# Tuning an antibody Fv against a heavy-metal-associated domain protein

The binder covers a stretch of β-sheet on a heavy-metal-associated domain-containing protein from Fodinibius, along with the loop leading in from the target's N-terminus. On this surface, nonpolar side chains sit beside a cluster of arginines and acidic residues.

Target: MQQSMKEKNIISENLKVLVFSSDINTRIKANRTKKELMALDGVYRADVDLDDPDKVLRIECHPQYEAALIEEKMTKLGFRSDRLI

Starting Fv: VH: QVQLQQSGPGLVKPSQTLSLTCGISGDSISNYGSYWNWLRQSPSRGLEWLGRTYKLSSGGNDYAVSMKSRITINPDTSRNQFSLQLNSVTPEDTAVYYCARFGLIGGDLTNQGFDVWGRGTLVTVSS VL: QSVLTQPPSASGTPGQRVTISCSGSSSNFGRSAVNWYQQVPGKPPKLLIYYNNKRPSGVSDRFSGSKSGTSASLAISGLQSEDEADYYCEAVVVRPFSLVFGGGTKLTVL

Predicted starting complex, target first:
């Protein structure tokens, strides 16, 4: 298999799941939000469930990551978010 | 309280598709905090994670790198179940197959582990 | 080869304390959390320890876990005949995402 520079170091880390309701209501907004959140150090995955009436944002992150940091970033991006889990 | 009930054939011919189903009671496949997994166990490879599905609008899946070309895991929300399809099987795919929840354990921190397992299904791949 | 290395076997007599090791082959293992599973022959695995040293409800305090650097350890105190089983360590790997198991340790109670 071809190995990129980003794949040379396998990192074994704990996972934390954070779940929020949001007002992200289009695919363009969801894709932008995913890109911006995944640029944060310690966020491994970010996805928006556009079919859910609450437009659920689901984050996989480092266990020490604070939900408030996600909410602050969401506010800077212009979205509402409220923690569900 | 949460239980997983496996079903599917125990004998599959080489080059065919292995298909198994896992029914969920006491929890929902749509629970955003839970991951729904397939694993297998054989004497030669031990316990091996194959892949998972989890709640997303377009379906969330992760597959083991070694399995990506042959595996599909599908949720069925109306039946509260999820399935495994493994294409182009060989005798090396003979194993006991398990479904398992990798779920939330404990309080505020999202600590996770395989906390609920199906009973296992022996699948033999043989002519 | 498994990312997580366990001894293939361990043994002890009733009442003794036994430890089972699990080591990673890379320096990044030091940042991982380890789960432990017990498997009695003919049954599926059962979660025994999560997040290095935590016990789920219903698991005896005779079982304890620890992790230091690239090595994790499961300890069983007051060994009983019912503890005869296979024991597996497990960790999450990211990039790419994977769940990896050790090769397992068969514990014999003498």
């Amino acid at each position: 298999m071809q190995q990129s520079m980003k794949e040379k170091n396998i990192i074994s880390e704990n996972l934390k799941v954070l779940v929020f309701s949001s007002d992200i209501n289009t695919r363009i907004k969801a894709n932008r939000t995913k890109k911006e959140l995944m640029a944060l150090d310690g966020v491994y995955r970010a996805d928006v469930d556009l079919d859910d009436p609450d437009k659920v944002l689901r984050i996989e992150c480092h266990p020490q990551y604070e939900a408030a940091l996600i909410e602050e970033k969401m506010t800077k991006l212009g979205f509402r978010s409220d923690r569900l889990i | 309280q949460v239980q997983l009930q496996q079903s599917g054939p125990g004998l599959v011919k080489p080059s065919q598709t292995l298909s198994l189903t896992c029914g969920i009671s006491g929890d929902s496949i749509s629970n955003y905090g839970s991951y729904w997994n397939w694993l297998r166990q054989s004497p030669s490879r031990g316990l091996e994670w194959l892949g998972r599905t989890y709640k997303l609008s377009s379906g969330g899946n992760d597959y083991a790198v070694s399995m990506k070309s042959r595996i599909t895991i599908n949720p069925d929300t109306s039946r509260n179940q999820f399935s495994l399809q493994l294409n182009s099987v060989t005798p090396e795919d003979t194993a006991v197959y398990y479904c398992a929840r990798f779920g939330l354990i404990g309080g505020d921190l999202t600590n996770q582990g395989f906390d609920v397992w199906g009973r296992g299904t022996l699948v033999t791949v043989s002519s | 080869q498994s990312v997580l290395t366990q001894p293939p076997s361990a043994s002890g007599t009733p009442g003794q304390r036994v430890t089972i090791s699990c080591s990673g082959s890379s320096s990044n293992f030091g940042r991982s959390a380890v789960n432990w599973y017990q498997q009695v022959p003919g049954k599926p695995p059962k979660l025994l320890i999560y997040y290095n040293n935590k016990r789920p409800s219903g698991v005896s305090d005779r079982f304890s876990g620890s992790k230091s650097g690239t090595s994790a350890s499961l300890a069983i105190s007051g060994l009983q005949s019912e503890d005869e089983a296979d024991y597996y360590c497990e960790a999450v790997v990211v990039r790419p995402f994977s769940l990896v198991f050790g090769g397992g340790t068969k514990l014999t109670v003498l």

All structures and binding outcomes here are computed predictions, with nothing measured at the bench. Numbering runs sequentially along each chain and follows no antibody scheme.

At the start, the heavy chain lies over the sheet around target Arg45, Asp49, Arg58 and Glu60, while the light chain follows the target loop from Ile10 to Leu15. Each round makes one change to the template, meaning the best design so far.

## Round 1: light-chain V92H

Light-chain Val92, in CDR-L3, rests against target Leu15 and hydrogen-bonds through its backbone to target Ser12. With histidine here, the design scores level with the template, so valine stays.

His92 keeps the backbone bond and adds hydrogen bonds along target Glu13 to Leu15, while light-chain Asn28 loses its bond to target Ile10. The new bonds may only repay that loss and the cost of stripping water from polar groups.

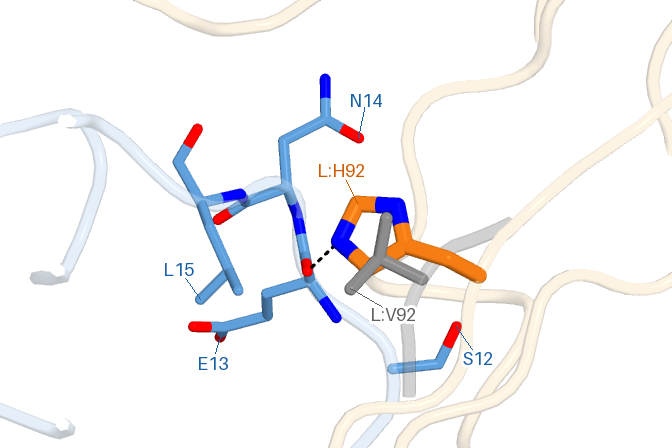
Light-chain V92H, with the old side chain in gray, the new one in orange and target Ser12 to Leu15 in blue. These views use one predicted model apiece and draw its polar contacts as dashes; a bond that most other predictions lack is treated as absent in the text.

## Round 2: heavy-chain G33F

Heavy-chain Gly33, in CDR-H1, only grazes target Ile85. When it becomes phenylalanine, the modelled interface improves, and G33F enters the template.

The ring lies against target Val17, Val19 and Ile85, and the likely benefit is burial of a nonpolar patch that glycine cannot cover. Elsewhere, the heavy-chain Gly60 backbone gains a hydrogen bond to target Arg45, while light-chain Asn28 and Ser32 lose theirs to the target loop.

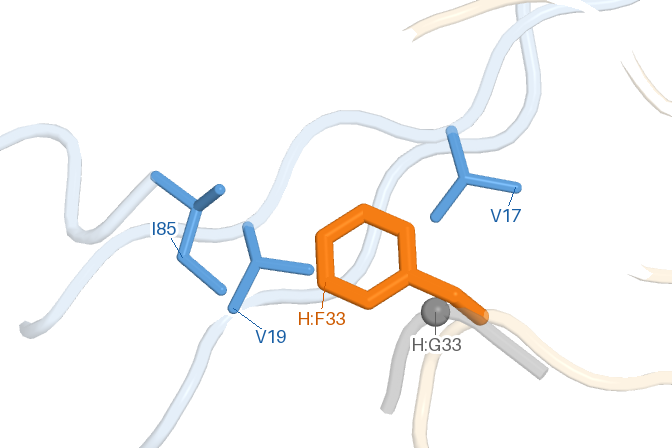
Heavy-chain G33F with target Val17, Val19 and Ile85.

## Round 3: heavy-chain Y32W

Tryptophan replaces heavy-chain Tyr32, a CDR-H1 residue that hydrogen-bonds to target Asp49 and Asp52, leans on Asp49 and Val56, and bonds through its backbone to target Arg58. The result is a large predicted loss, and the template is unchanged.

The variant cannot be placed on the target with confidence. A plausible reading is that the bulkier indole cannot reproduce tyrosine's fit and hydrogen bonding beside the aspartates.

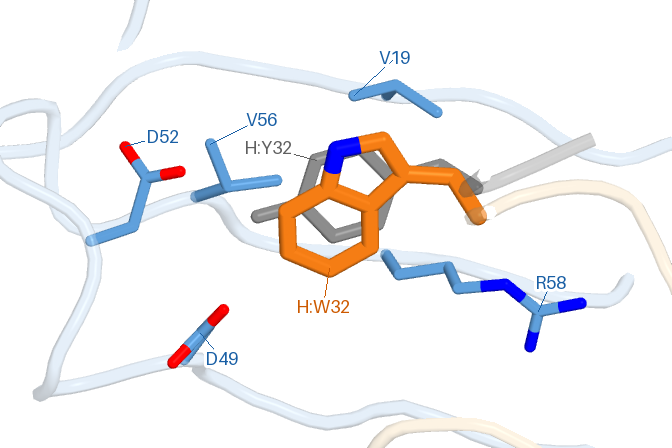
Heavy-chain Y32W among target Asp49, Asp52, Val56 and Arg58.

## Round 4: light-chain Y51F

Light-chain Tyr51, in CDR-L2, sits against target Asn14, and phenylalanine removes its hydroxyl. Predicted binding is about the same, so the change is dropped.

Phe51 just brushes target Glu13 and Asn14, and heavy-chain Tyr32 picks up packing against target Arg58. The missing hydroxyl apparently contributes little here.

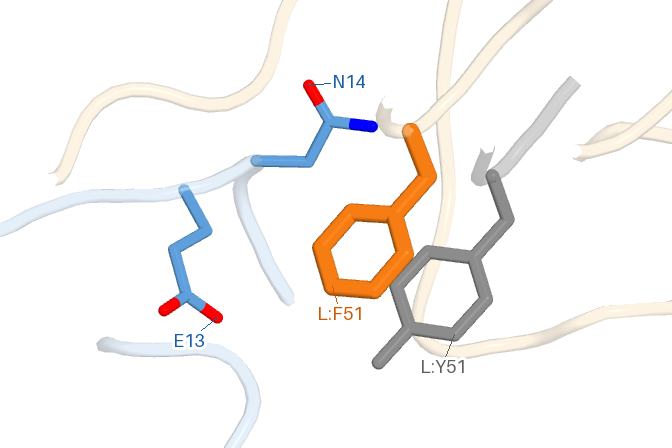
Light-chain Y51F beside target Glu13 and Asn14.

## Round 5: heavy-chain Y32F

The same substitution now comes to heavy-chain Tyr32, which contacts target Asp49, Asp52, Val56 and Arg58. This variant scores far below the template, and tyrosine stays.

No reliable binding mode emerges. Because phenylalanine keeps the ring and lacks only the hydroxyl, the result points to hydrogen bonding with the target's aspartates as a key contribution. What a hydroxyl is worth depends on its partners.

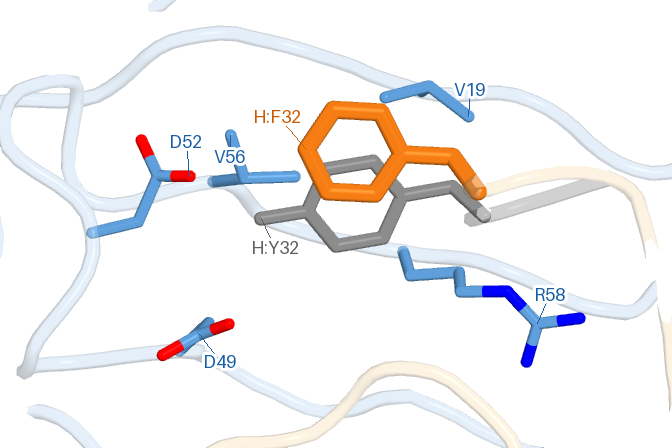
Heavy-chain Y32F with target Asp49, Asp52, Val56 and Arg58.

## Round 6: light-chain S32Q

In the template, light-chain Ser32 of CDR-L1 makes only glancing contact with target Ser12 and Glu13. Lengthening it to glutamine brings neither a predicted gain nor a loss, and the template stands.

Gln32 touches the same residues just as lightly, which suggests room for a longer neutral side chain but little for it to grip.

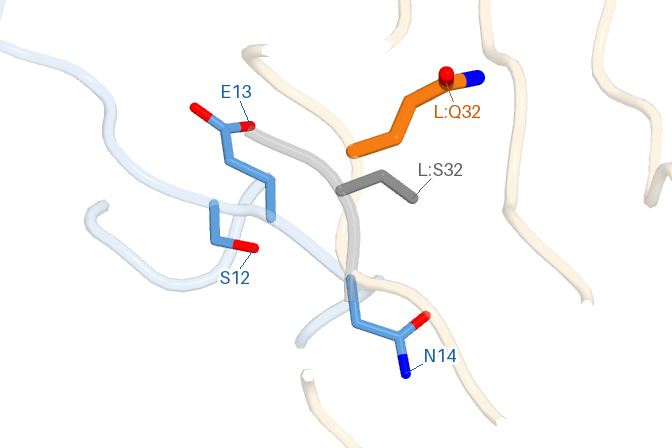
Light-chain S32Q near target Ser12, Glu13 and Asn14.

## Round 7: heavy-chain K55Q

Heavy-chain Lys55, in CDR-H2, forms a salt bridge with target Asp49. With glutamine in its place, the Fv is predicted to bind far more weakly, so lysine is retained.

The modelled complex is too uncertain to show new contacts. Glutamine can hydrogen-bond but has no charge, so this acidic part of the target probably needs a positive partner.

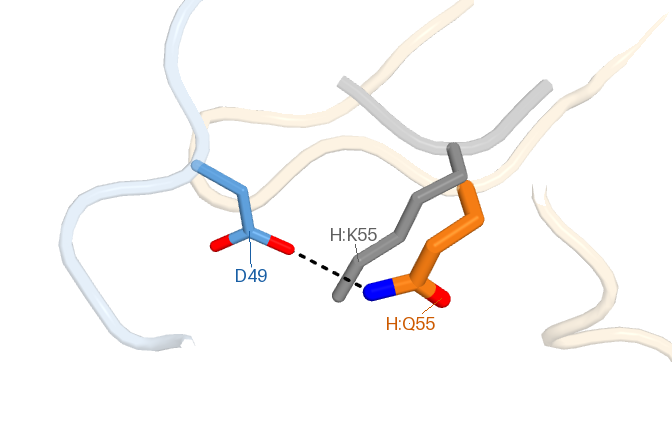
Heavy-chain K55Q with target Asp49.

## Round 8: heavy-chain R52P

Proline replaces heavy-chain Arg52 of CDR-H2, which pairs with target Glu60 but also lies near the like charge of target Arg45. The modelled interface deteriorates sharply, and the change is discarded.

The Fv has no dependable placement. Any relief from repulsion is probably outweighed by the lost salt bridge, by proline distorting the backbone, or by both; this variant cannot separate them.

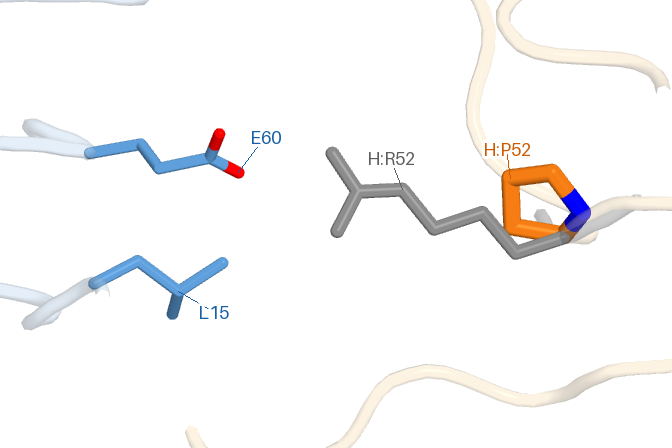
Heavy-chain R52P laid onto the template's pose, with target Leu15 and Glu60.

## Round 9: light-chain S32D

Light-chain Ser32, at the fringe of target Ser12 and Glu13, now becomes aspartate. The design scores below the template, which keeps serine.

Asp32 still hardly meets those residues, and heavy-chain Gly60 loses its backbone bond to target Arg45. Since neutral glutamine is tolerated here, repulsion from target Glu13 is a likelier cause than size.

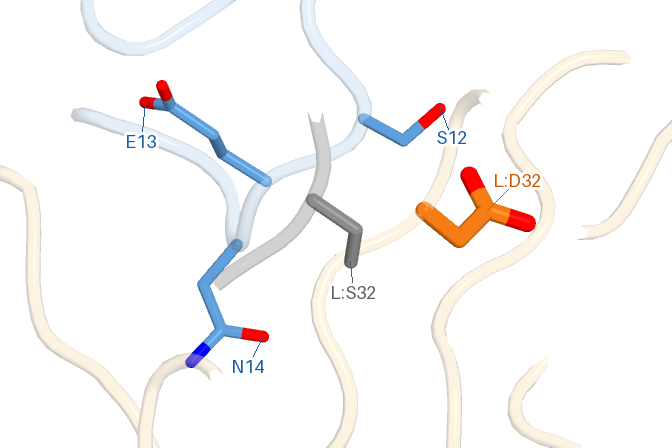
Light-chain S32D near target Ser12, Glu13 and Asn14.

## Round 10: heavy-chain Y32D

Aspartate takes the place of heavy-chain Tyr32, the hydrogen-bond partner of target Asp49 and Asp52. A large predicted loss follows, leaving the template as it is.

There is no trustworthy bound structure to inspect. Aspartate removes both ring and hydroxyl, and presumably adds repulsion by bringing a carboxylate toward an acidic patch.

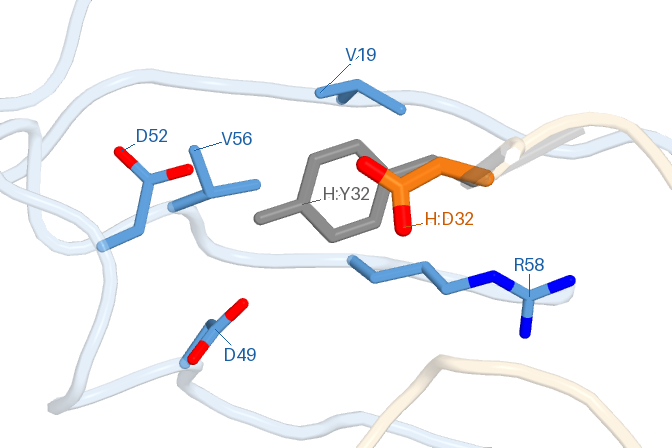
Heavy-chain Y32D overlaid on the template's pose, with target Asp49, Asp52, Val56 and Arg58.

## Round 11: light-chain V92I

Light-chain Val92, touching target Leu15, grows by one carbon to isoleucine. The modelled interface holds steady, and valine remains.

Ile92 spreads across target Glu13, Asn14 and Leu15. Heavy-chain Leu109 and Thr110 gain contacts with target Lys16 and Asn14 respectively, while light-chain Val94 leaves target Tyr44. As with histidine, touching more of this loop seems to offer no net benefit.

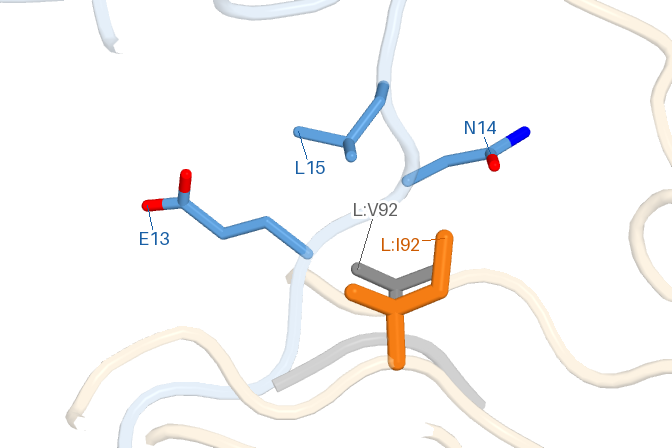
Light-chain V92I with target Glu13, Asn14 and Leu15.

## Round 12: heavy-chain S57R

Heavy-chain Ser57, in CDR-H2, skims target Arg45. The arginine variant is predicted to bind more weakly and is set aside.

Arg57 finds no lasting partner on the target, and the backbone bond from heavy-chain Gly60 to target Arg45 disappears. A long, positive side chain near another arginine may unsettle this edge of the interface.

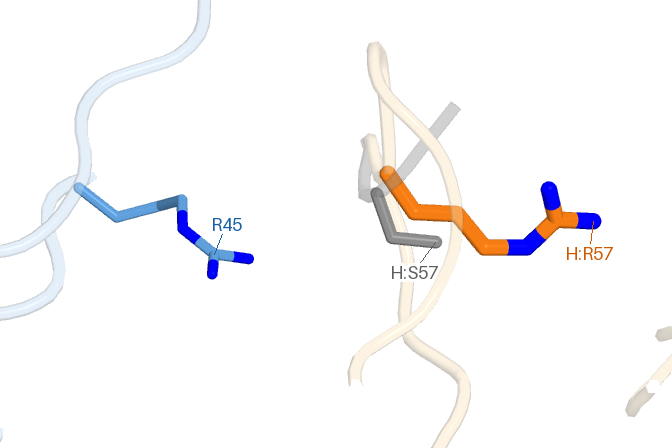
Heavy-chain S57R near target Arg45.

## Round 13: heavy-chain Y54F

Heavy-chain Tyr54, in CDR-H2, hydrogen-bonds to target Arg45 and lies against target Arg58. Changing it to phenylalanine gives a predicted gain, and Y54F joins G33F in the template.

Phe54 packs against both arginines. Heavy-chain Tyr32 also settles onto target Arg58, while light-chain Val94 loses contact with target Tyr44. Arginine's flat guanidinium group and aliphatic stem suit an aromatic neighbour, so packing may be worth more here than the hydrogen bond.

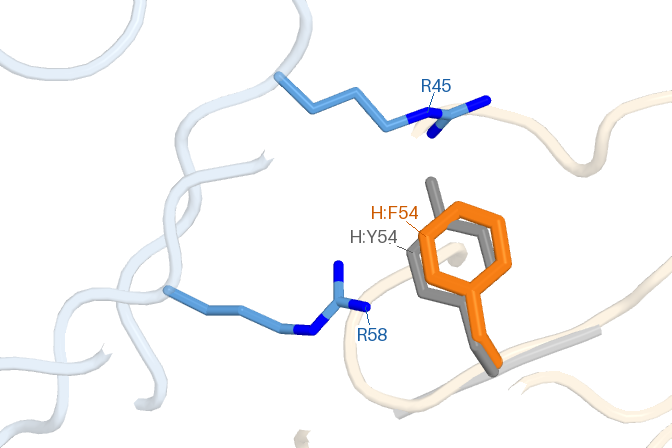
Heavy-chain Y54F with target Arg45 and Arg58.

## Round 14: heavy-chain L56S

Serine replaces heavy-chain Leu56, a CDR-H2 residue nestled against target Asp47, Val48, Asp49 and Arg58. The modelled interface deteriorates, so leucine stays.

Heavy-chain Ser56 and Ser58 now hydrogen-bond to target Asp47, and heavy-chain Ser57 to the backbone of target Val48. However, leucine's packing is gone, as is that of heavy-chain Tyr32 on target Asp49. The new bonds compete with water and probably cannot repay the lost burial.

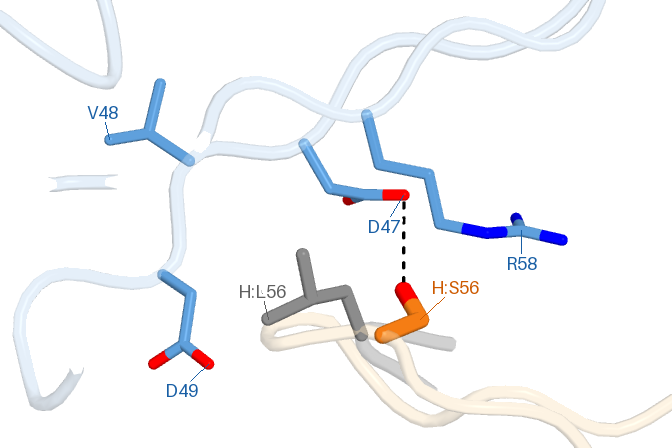
Heavy-chain L56S with target Asp47, Val48, Asp49 and Arg58.

## Round 15: heavy-chain Y32D

This change returns on the template carrying Y54F, where heavy-chain Tyr32 packs against target Arg58 as well as bonding to target Asp49 and Asp52. The variant scores far below the template and is dropped.

Again no convincing complex forms. The nearby phenylalanine apparently does nothing to ease the need for tyrosine.

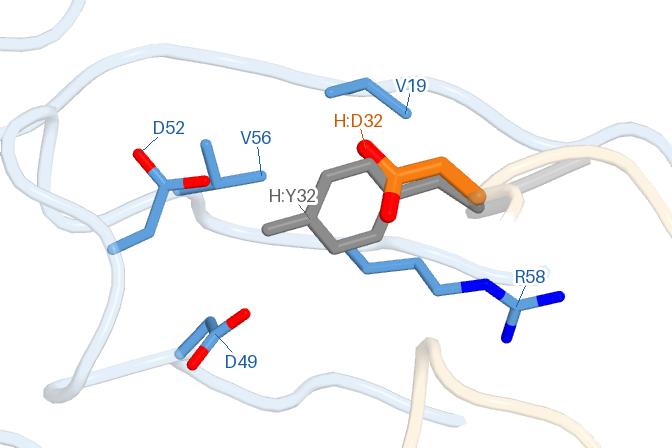
Heavy-chain Y32D laid onto the template's pose, among target Asp49, Asp52, Val56 and Arg58.

## Round 16: heavy-chain N111D

Heavy-chain Asn111, in CDR-H3, has no persistent contact with the target. With aspartate there, the Fv is predicted to bind far more tightly, and N111D is carried forward.

Asp111 makes no stable contact either. Around it, heavy-chain Gln112 gains a hydrogen bond to the backbone of target Leu15, and heavy-chain Thr110 comes off target Lys16. Light-chain Val92 and Val94 gain packing on target Asn14 and Ile10 respectively. The effect looks indirect, perhaps through the shape of CDR-H3, though the contacts do not explain its size.

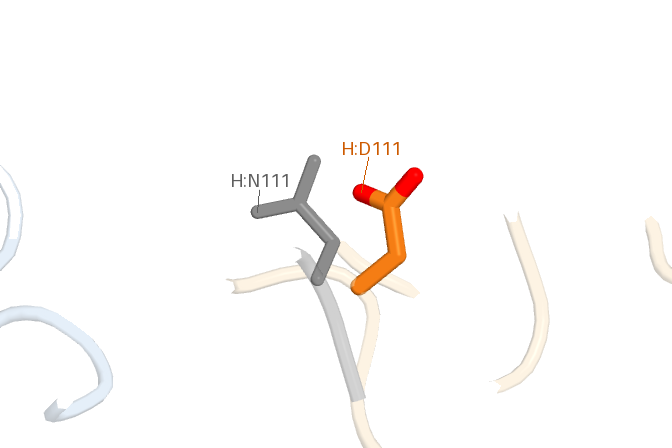
Heavy-chain N111D, with no target residue close enough to draw.

## Round 17: heavy-chain L109T

Heavy-chain Leu109, also in CDR-H3, rests on target Lys16. Threonine here brings a large predicted loss, and the template keeps leucine.

Thr109 still touches that lysine, now joined by heavy-chain Thr110, but heavy-chain Gln112 loses its bond to target Leu15. The shorter, β-branched residue may disturb the loop arrangement that accompanies N111D.

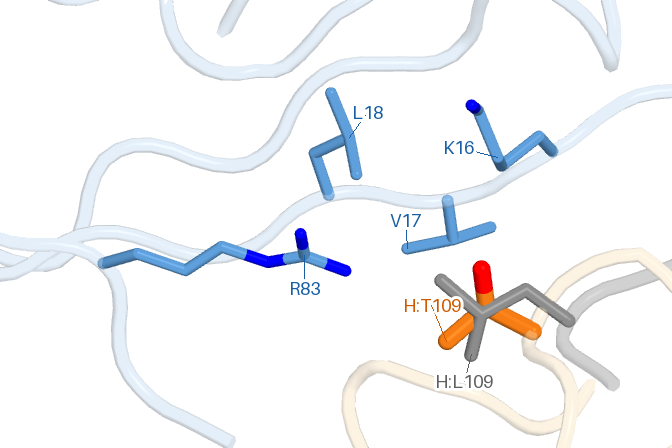
Heavy-chain L109T with target Lys16, Val17, Leu18 and Arg83.

## The resulting design and what the target wants

The best design comes from round 16, carries heavy-chain G33F/Y54F/N111D, and scores far above the start, with a confidently predicted interface.

Final Fv: VH: QVQLQQSGPGLVKPSQTLSLTCGISGDSISNYFSYWNWLRQSPSRGLEWLGRTFKLSSGGNDYAVSMKSRITINPDTSRNQFSLQLNSVTPEDTAVYYCARFGLIGGDLTDQGFDVWGRGTLVTVSS VL: QSVLTQPPSASGTPGQRVTISCSGSSSNFGRSAVNWYQQVPGKPPKLLIYYNNKRPSGVSDRFSGSKSGTSASLAISGLQSEDEADYYCEAVVVRPFSLVFGGGTKLTVL

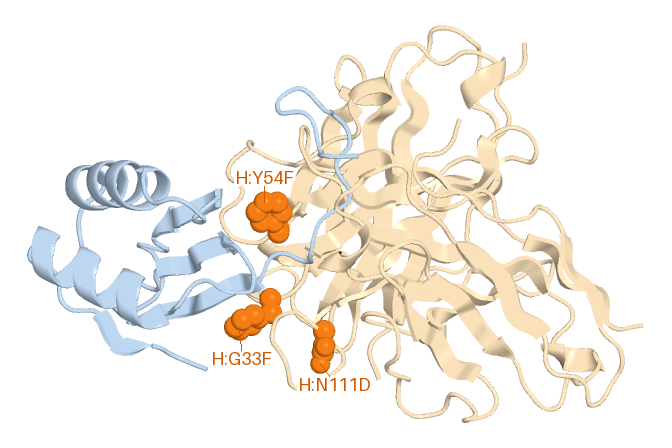
The whole final complex, with the target in pale blue, the binder in pale orange and side chains that differ from the start as orange spheres.

The predictions favor a heavy chain that matches the polar groups on and beside the sheet: Tyr32 offering its hydroxyl to target Asp49 and Asp52, Lys55 pairing with target Asp49, and Arg52 with target Glu60, although only proline tests that last position. Around these anchors they favor nonpolar packing, with heavy-chain Phe33 over target Val17 and Val19, heavy-chain Phe54 against the target's arginines, and heavy-chain Leu56 across target Asp47 to Asp49. In CDR-H3 they prefer leucine at 109 and aspartate at 111, a combination that goes with heavy-chain Gln112 reaching the target backbone.

The light chain holds the target's N-terminal loop through backbone hydrogen bonds and packing, and none of the changes tried at its positions 32, 51 and 92 yields a predicted gain. The predictions argue against replacing the heavy-chain anchors, trading the interface leucines for small polar residues, or adding like charges beside target Glu13 or Arg45.